# Side-chain swaps in a nanobody against Lentibacillus NrdH-redoxin

The binder covers a largely polar surface of Lentibacillus NrdH-redoxin, where helix and strand residues lie beside loops bearing acidic side chains. The binder is a 113-residue nanobody, numbered sequentially rather than by an antibody convention. All structures and binding outcomes here are computed, with no measurements behind them.

Target sequence: MSDQEVIVYTSENSEQCQSLLGKLNQWDIDYKQRNVTENREYLNELQEEGIYGTPATFVNKKVVLGNQVNKIKHALGMMDNYQSYSSFSK

Starting binder: EVQLVESGGGVVQPGGSLRLSCVASRISFSSSIMAWYRQTPGNQRDWLATIYSSGTPYYADSVKGRFTVSRDNAKNTVYLQMNSLRPEDTALYYCRDDTYAYWGQGTLVTVSS

Folding the sequences together gives this model.
Amino acid sequence: MSDQEVIVYTSENSEQCQSLLGKLNQWDIDYKQRNVTENREYLNELQEEGIYGTPATFVNKKVVLGNQVNKIKHALGMMDNYQSYSSFSK
Amino acid sequence: EVQLVESGGGVVQPGGSLRLSCVASRISFSSSIMAWYRQTPGNQRDWLATIYSSGTPYYADSVKGRFTVSRDNAKNTVYLQMNSLRPEDTALYYCRDDTYAYWGQGTLVTVSS
Repeated sequence: MSDQEVIVYTSENSEQCQSLLGKLNQWDIDYKQRNVTENREYLNELQEEGIYGTPATFVNKKVVLGNQVNKIKHALGMMDNYQSYSSFSK
Repeated sequence: EVQLVESGGGVVQPGGSLRLSCVASRISFSSSIMAWYRQTPGNQRDWLATIYSSGTPYYADSVKGRFTVSRDNAKNTVYLQMNSLRPEDTALYYCRDDTYAYWGQGTLVTVSS
């Protein structure tokens, strides 16, 4: 049972964004995607929050920047074993 | 009020092809990100392909080279061309609007001899 809203801001041609979306799909998360490359209003929304990069994942009002898989799992209520991050810079 | 209606499913022999269509109503289709999923009984939905409003596609590894997603914004329609079908492709196929998180009701594809 999930009553949370998940919104992911993404950019086109971003491997980090596609990797994150792939994890959300594997977890069967019913997210909304806001692509900032295609719609400048979505970019403006991020910048109003002081965010200048993608991916950015909002679980209700909590934001997780970048491809921080464990933090996203925690925000979704999906506790798992500790994992090493492969890369945040990509 | 928003509806996504899939069609084009049916029974086909292994190695065959099908083209699925998904017609969207009452949404800003030309700005929406559209996707295809499939589901077998007792399993979660599997993502297959996504197509951005620009026409840029992405595919799951399991279908790369066999499936092609495309869209016709003038007809509010997204397509899934499925080639070289296998019995493992038997599933209920769903269209999804990823921008607004809307699902269609699905169209059944059966691959069997």

Each round makes swaps in the template, the best binder so far.

## Round 1: p.Arg96Lys and p.Asp98Thr

In CDR3, Arg96 forms a salt bridge with target Asp30 and a hydrogen bond to the target Tyr31 backbone. Binder Asp98 pairs backbone to backbone with target Gln33.

Predicted affinity rises, and both swaps enter the template. Lys96 and Thr98 preserve these bonds, and Thr98 also rests against target Tyr31. Threonine may suit this strand-like pairing, though neither swap is tested alone.

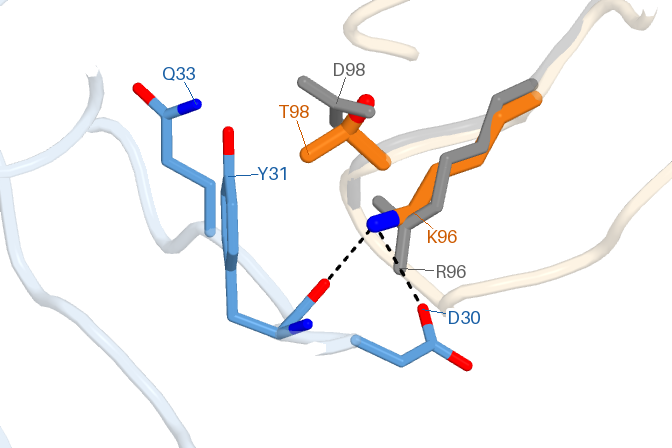
The p.Asp98Thr and p.Arg96Lys swaps appear with old side chains gray, new ones orange, and target Asp30, Tyr31 and Gln33 blue. Each close-up shows one of several predicted models, with close polar atoms joined by dashes; the description keeps to bonds found in a majority of the models.

## Round 2: p.Ile33Gln and p.Thr98Asn

CDR1 Ile33 lies against target Gln33, while binder Thr98 contacts target Tyr31 and Gln33.

The variant is predicted to be much weaker than the template, which stands. It has no reliable placement, so any explanation is tentative, but both swaps replace branched packing groups with polar amides.

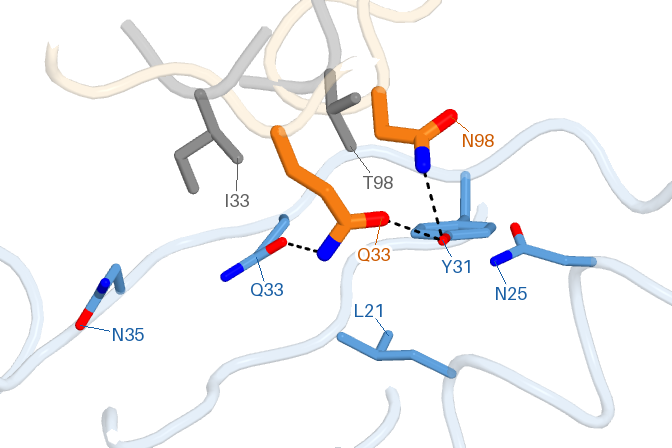
Target Tyr31, Gln33 and Asn35 are shown with p.Thr98Asn and p.Ile33Gln.

## Round 3: p.Ser53Thr, p.Thr98Ile and p.Thr99Ser

CDR2 Ser53 hydrogen-bonds to target Glu38. In CDR3, Thr98 pairs with the target strand, and Thr99 grazes target Lys32, Gln33 and Tyr42.

These swaps sharply weaken predicted affinity and are dropped. No dependable complex emerges to show which is responsible.

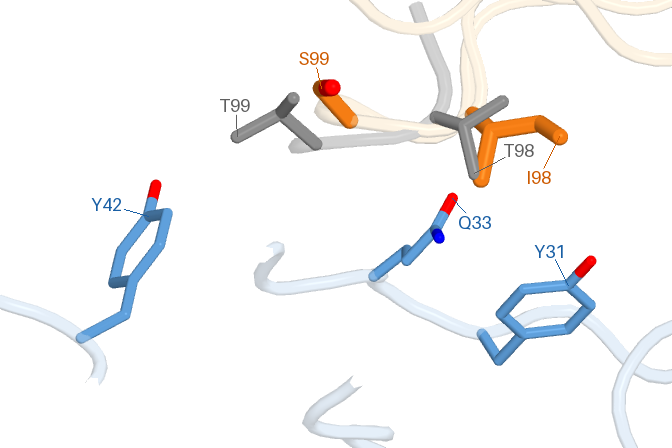
The p.Thr98Ile and p.Thr99Ser swaps appear with target Tyr31, Gln33 and Tyr42.

## Round 4: p.Tyr58Trp, p.Thr99Gln and p.Tyr100Trp

CDR2 Tyr58 hydrogen-bonds to the target Glu12 backbone and leans on target Gln18. Binder Thr99 and Tyr100 make only glancing contact.

The modelled interface strengthens, and all three swaps carry forward. Trp58 keeps the tyrosine's contacts and spreads over target Asn13, Ser14 and Glu15, while binder Gln99 reaches target Tyr42. Binder Trp100 stays peripheral. The broader ring at 58 plausibly contributes, but is not isolated.

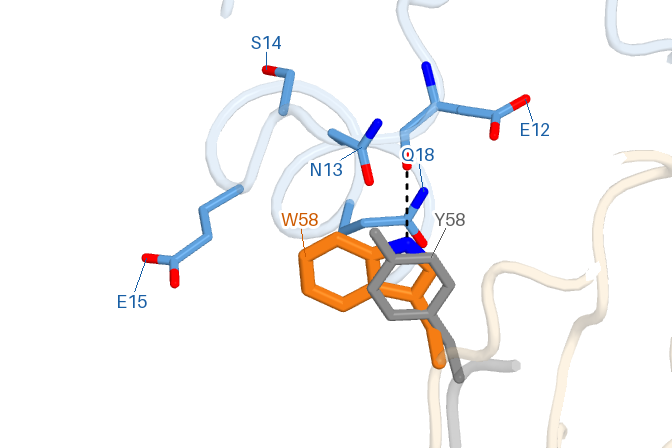
Target Glu12, Asn13, Ser14, Glu15 and Gln18 are drawn with p.Tyr58Trp.

## Round 5: p.Phe29Ser and p.Ser53Arg

CDR1 Phe29 has no lasting target contact, and binder Ser53 hydrogen-bonds to target Glu38.

The pair confers improved predicted binding and joins the template. Arg53 lies against target Glu38 and forms a salt bridge with it, while binder Ser32 gains a hydrogen bond to the same residue. Binder Ser29 remains unengaged, so charge pairing is the likelier, though unproven, explanation.

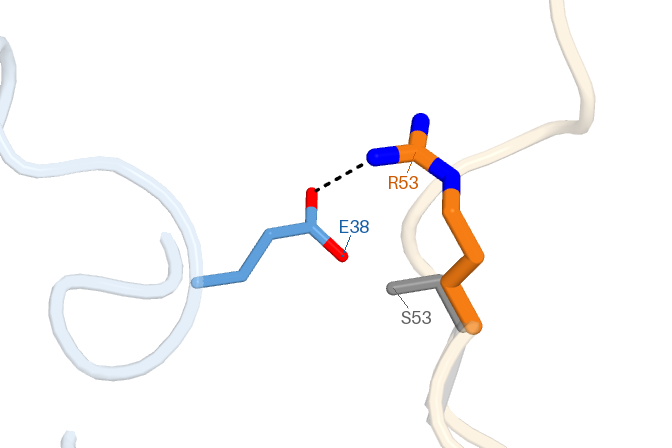
The p.Ser53Arg swap appears with target Glu38.

## Round 6: p.Ile33Gln, p.Tyr52Asn and p.Lys96Glu

Binder Ile33 touches target Gln33 and Asn35. CDR2 Tyr52 nestles among target Glu12, Gln33 and Asn35, hydrogen-bonding to target Gln18 and Gln33. Binder Lys96 pairs with target Asp30.

Predicted affinity falls steeply, leaving the template unchanged. No credible bound arrangement results. Lost aromatic packing and repulsion between the new Glu96 and target Asp30 are both plausible causes.

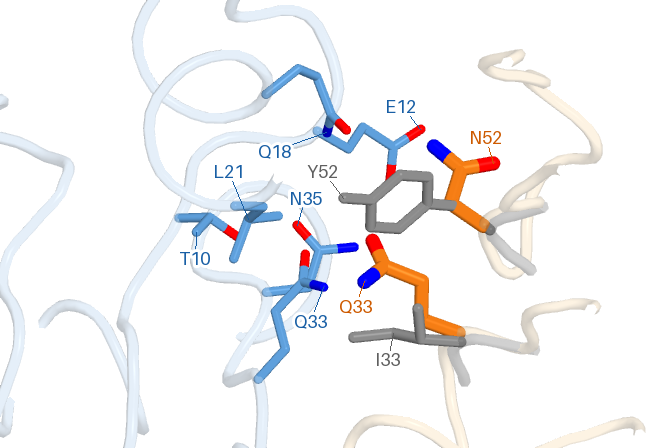
Overlaid on the template's pose, p.Tyr52Asn and p.Ile33Gln appear with target Glu12, Gln18, Gln33 and Asn35.

## Round 7: p.Trp58Gln and p.Lys96Arg

Binder Trp58 covers target residues 12 to 15 and Gln18, while binder Lys96 holds target Asp30 and Tyr31.

Versus the template, this is expected to be a far weaker binder, and it is discarded. Its position on the target is uncertain. Because Arg96 makes the same bonds in the starting design, suspicion falls more on losing tryptophan.

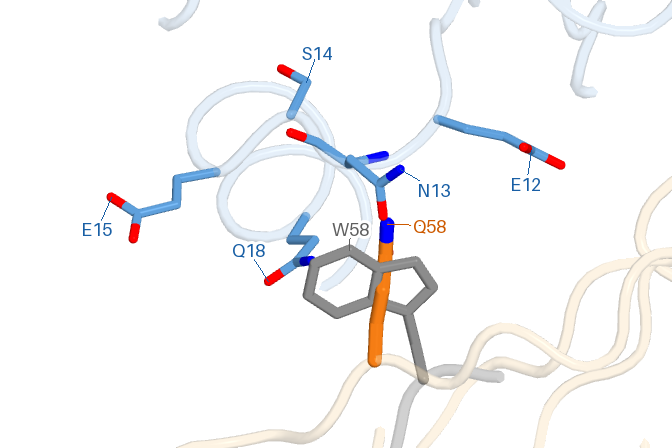
The p.Trp58Gln swap appears with target residues 12 to 15 and Gln18.

## Round 8: p.Thr56Leu, p.Trp58Leu and p.Thr98Asn

In CDR2, Thr56 and Trp58 both hydrogen-bond to target Glu12. Binder Thr98 rests on target Tyr31.

The swaps weaken computed affinity and are not kept. Both Glu12 bonds disappear, and Leu58 contacts only target Gln18. Asn98 keeps the backbone pairing but trades Tyr31 packing for another bond to target Gln33. Binder Tyr52 also loses contacts, suggesting a looser CDR2.

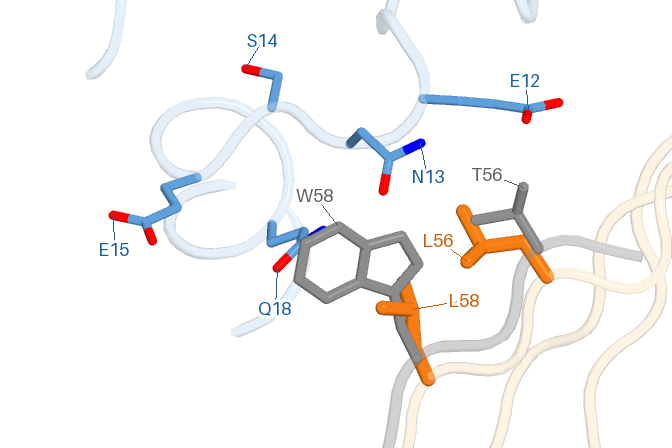
Target Glu12, Asn13 and Gln18 are shown with p.Trp58Leu and p.Thr56Leu.

## Round 9: p.Thr56Ser, p.Gln99Ser and p.Trp100Glu

Binder Thr56 and Gln99 hydrogen-bond to target Glu12 and Tyr42, respectively. Binder Trp100 brushes target Lys32 and Tyr42.

The model indicates a much weaker interface, so the template stays. Ser56 retains its bond, but Ser99 loses Tyr42. Binder Ser32 and Trp58 also release target Glu38 and Asn13, respectively. These modest changes hardly explain so large a drop, although added negative charge may suit this acidic surface poorly.

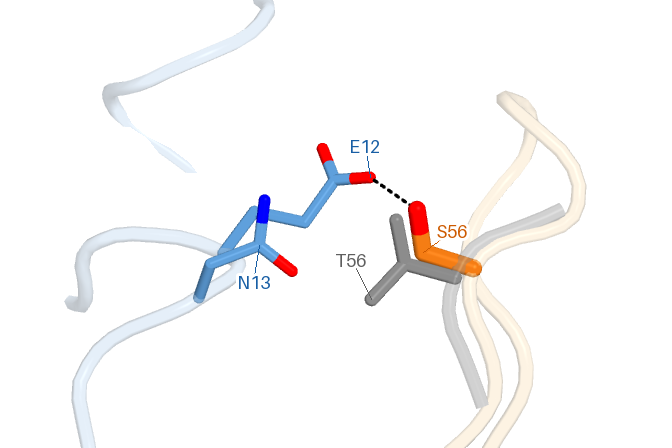
The p.Thr56Ser swap appears with target Glu12 and Asn13.

## Round 10: p.Tyr52Asn and p.Arg53Tyr

Binder Tyr52 links target Gln18 and Gln33, and neighboring Arg53 pairs with target Glu38.

Judged against the template, the swaps confer greatly diminished predicted binding and are set aside. No trustworthy pose is found. Asparagine probably lacks the ring's reach, and tyrosine at 53 cannot supply a positive charge.

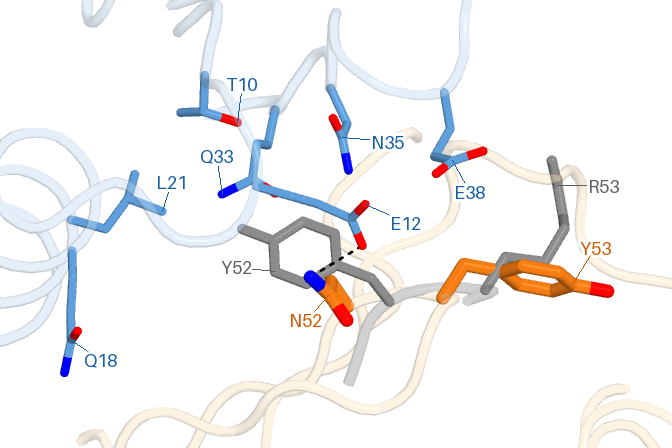
Target Gln18, Gln33 and Glu38 are drawn with p.Tyr52Asn and p.Arg53Tyr.

## Round 11: p.Trp58Ser and p.Thr98Gln

Binder Trp58 spans the target's Glu12 loop and adjoining helix, while binder Thr98 meets target Tyr31 and Gln33.

Predicted affinity falls, and the template holds. Gln98 adds a hydrogen bond to the target Tyr31 backbone, but Ser58 makes no persistent contact, and binder Tyr52 and Ala101 lose contacts. The extra bond apparently cannot offset these losses.

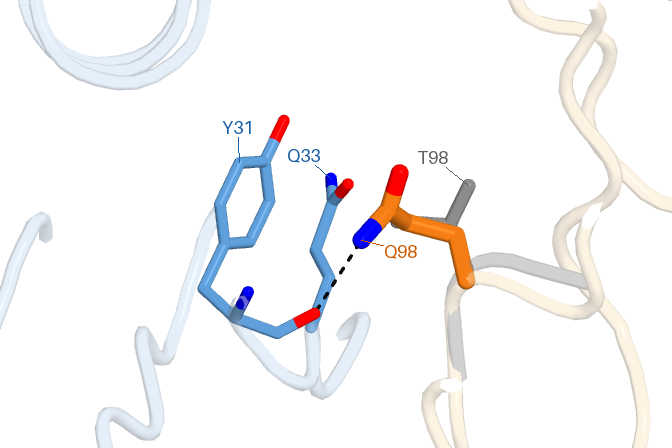
The p.Thr98Gln swap appears with target Tyr31 and Gln33.

## Round 12: p.Thr56Ile and p.Ala101Thr

Binder Thr56 hydrogen-bonds to target Glu12, and CDR3 Ala101 sits against target Lys32.

The variant is predicted to be by far the weaker binder and is dropped. Its binding geometry is unresolved. Isoleucine lacks the hydroxyl at 56, and threonine may crowd position 101.

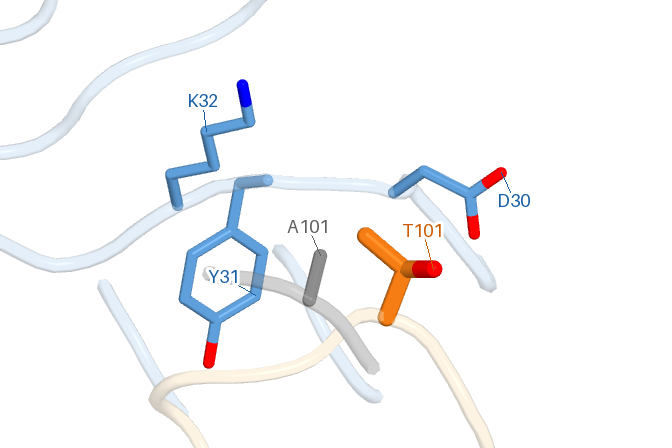
Target Asp30, Tyr31 and Lys32 are shown with p.Ala101Thr.

## Round 13: p.Arg53Leu, p.Trp58His and p.Ala101Glu

Binder Arg53, Trp58 and Ala101 contact the target's Glu38, Glu12 loop and Lys32, respectively.

Together the swaps severely weaken predicted affinity, and none is retained. The model settles on no clear complex. Any attraction between Glu101 and target Lys32 presumably fails to compensate for the lost arginine and smaller ring.

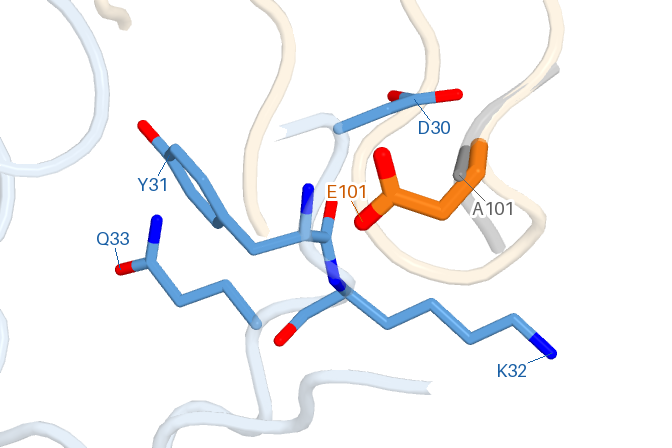
Overlaid on the template's pose, p.Ala101Glu appears with target Asp30, Tyr31, Lys32 and Gln33.

## Round 14: p.Arg53Thr and p.Lys96Asn

Binder Arg53 and Lys96 form salt bridges with target Glu38 and Asp30, respectively.

The modelled interface weakens greatly, and the template remains. The variant cannot be placed reliably, perhaps because both charge pairs are removed at once.

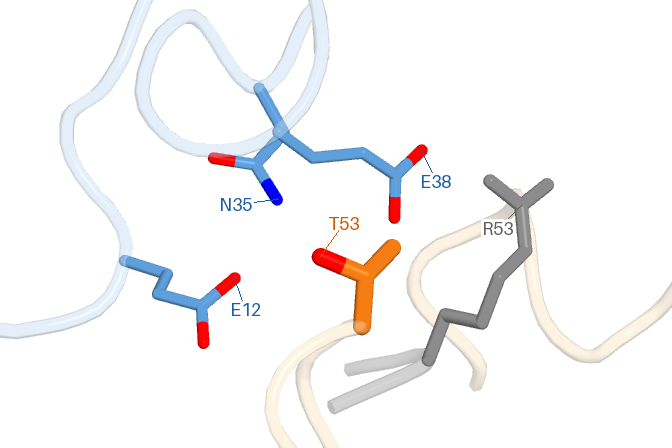
Overlaid on the template's pose, p.Arg53Thr appears with target Glu12, Asn35 and Glu38.

## Round 15: p.Ile33Leu, p.Tyr52Leu and p.Lys96Asn

Binder Ile33 and Tyr52 both press on target Gln33 and Asn35, and binder Lys96 engages target Asp30.

The combination confers much poorer predicted binding and is not adopted. Its contacts are uncertain, but leucine cannot reproduce tyrosine's side-chain hydrogen bonds, and losing the charge at 96 may compound that.

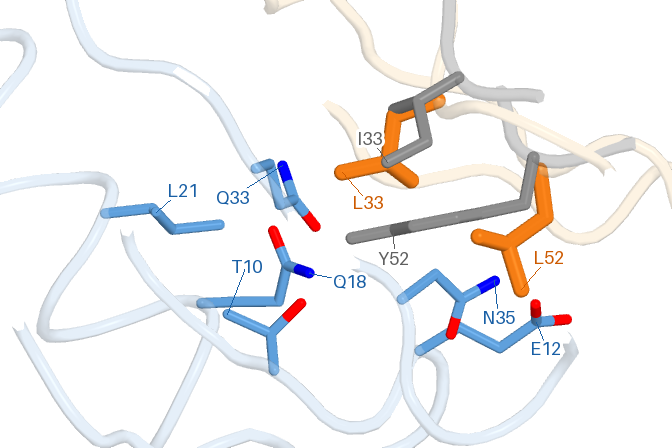
Overlaid on the template's pose, p.Tyr52Leu and p.Ile33Leu appear with target Gln18, Gln33 and Asn35.

## Round 16: p.Ser32Pro, p.Ile33Tyr and p.Arg53Tyr

Binder Ser32 and Arg53 both engage target Glu38, while binder Ile33 meets target Gln33 and Asn35.

Predicted affinity drops far below that of the template, which is kept. No convincing pose emerges. Replacing both partners of Glu38 could be responsible, as could distortion of CDR1 by proline or a bulky ring.

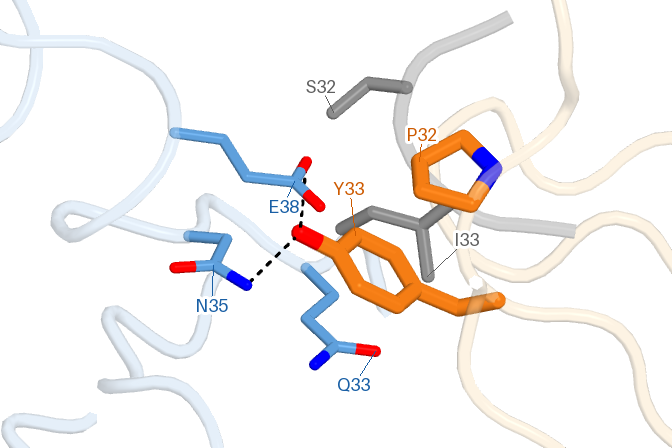
Target Gln33, Asn35 and Glu38 are drawn with p.Ile33Tyr and p.Ser32Pro.

## The final design and what the predictions favor

The best design comes from round 5 and is predicted to bind far better than the start. It carries p.Phe29Ser, p.Ser53Arg, p.Tyr58Trp, p.Arg96Lys, p.Asp98Thr, p.Thr99Gln and p.Tyr100Trp.

Final binder: EVQLVESGGGVVQPGGSLRLSCVASRISSSSSIMAWYRQTPGNQRDWLATIYRSGTPWYADSVKGRFTVSRDNAKNTVYLQMNSLRPEDTALYYCKDTQWAYWGQGTLVTVSS

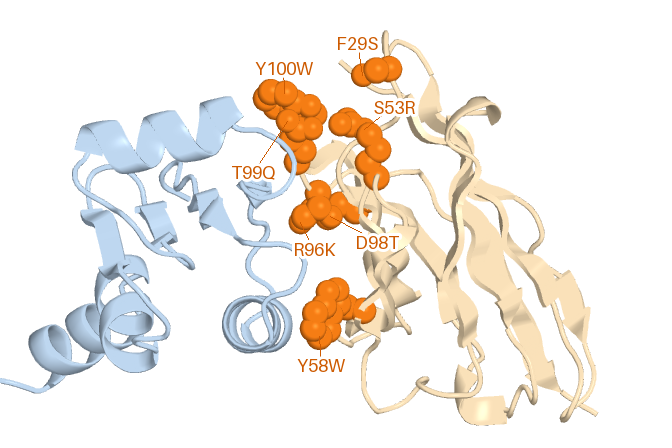
The final complex shows the target in pale blue and the binder in pale orange, with changed side chains as orange spheres.

Because swaps always come in groups, preferences at single positions are inferences. The predictions favor positive side chains facing two target acids: Arg53 opposite Glu38, and Lys96 opposite Asp30. They favor large aromatics in CDR2, with Tyr52 linking target Gln18 and Gln33 and Trp58 covering the target's Glu12 loop. Small hydroxyl residues suit binder positions 54 and 56, facing target Glu12, and position 32, facing target Glu38.

Along the target strand, the favored binder residues are the compact Ile33, Thr98 and Ala101, with Gln99 reaching out to target Tyr42. Framework Tyr37, Gln44, Arg45, Trp47 and Trp103 contact the target between Asn25 and Asp30, but are never varied. The predictions argue against shrinking the rings at 52 and 58, removing the positive charges, making 56 aliphatic, replacing Ile33, enlarging Ala101 or adding acidic residues to CDR3.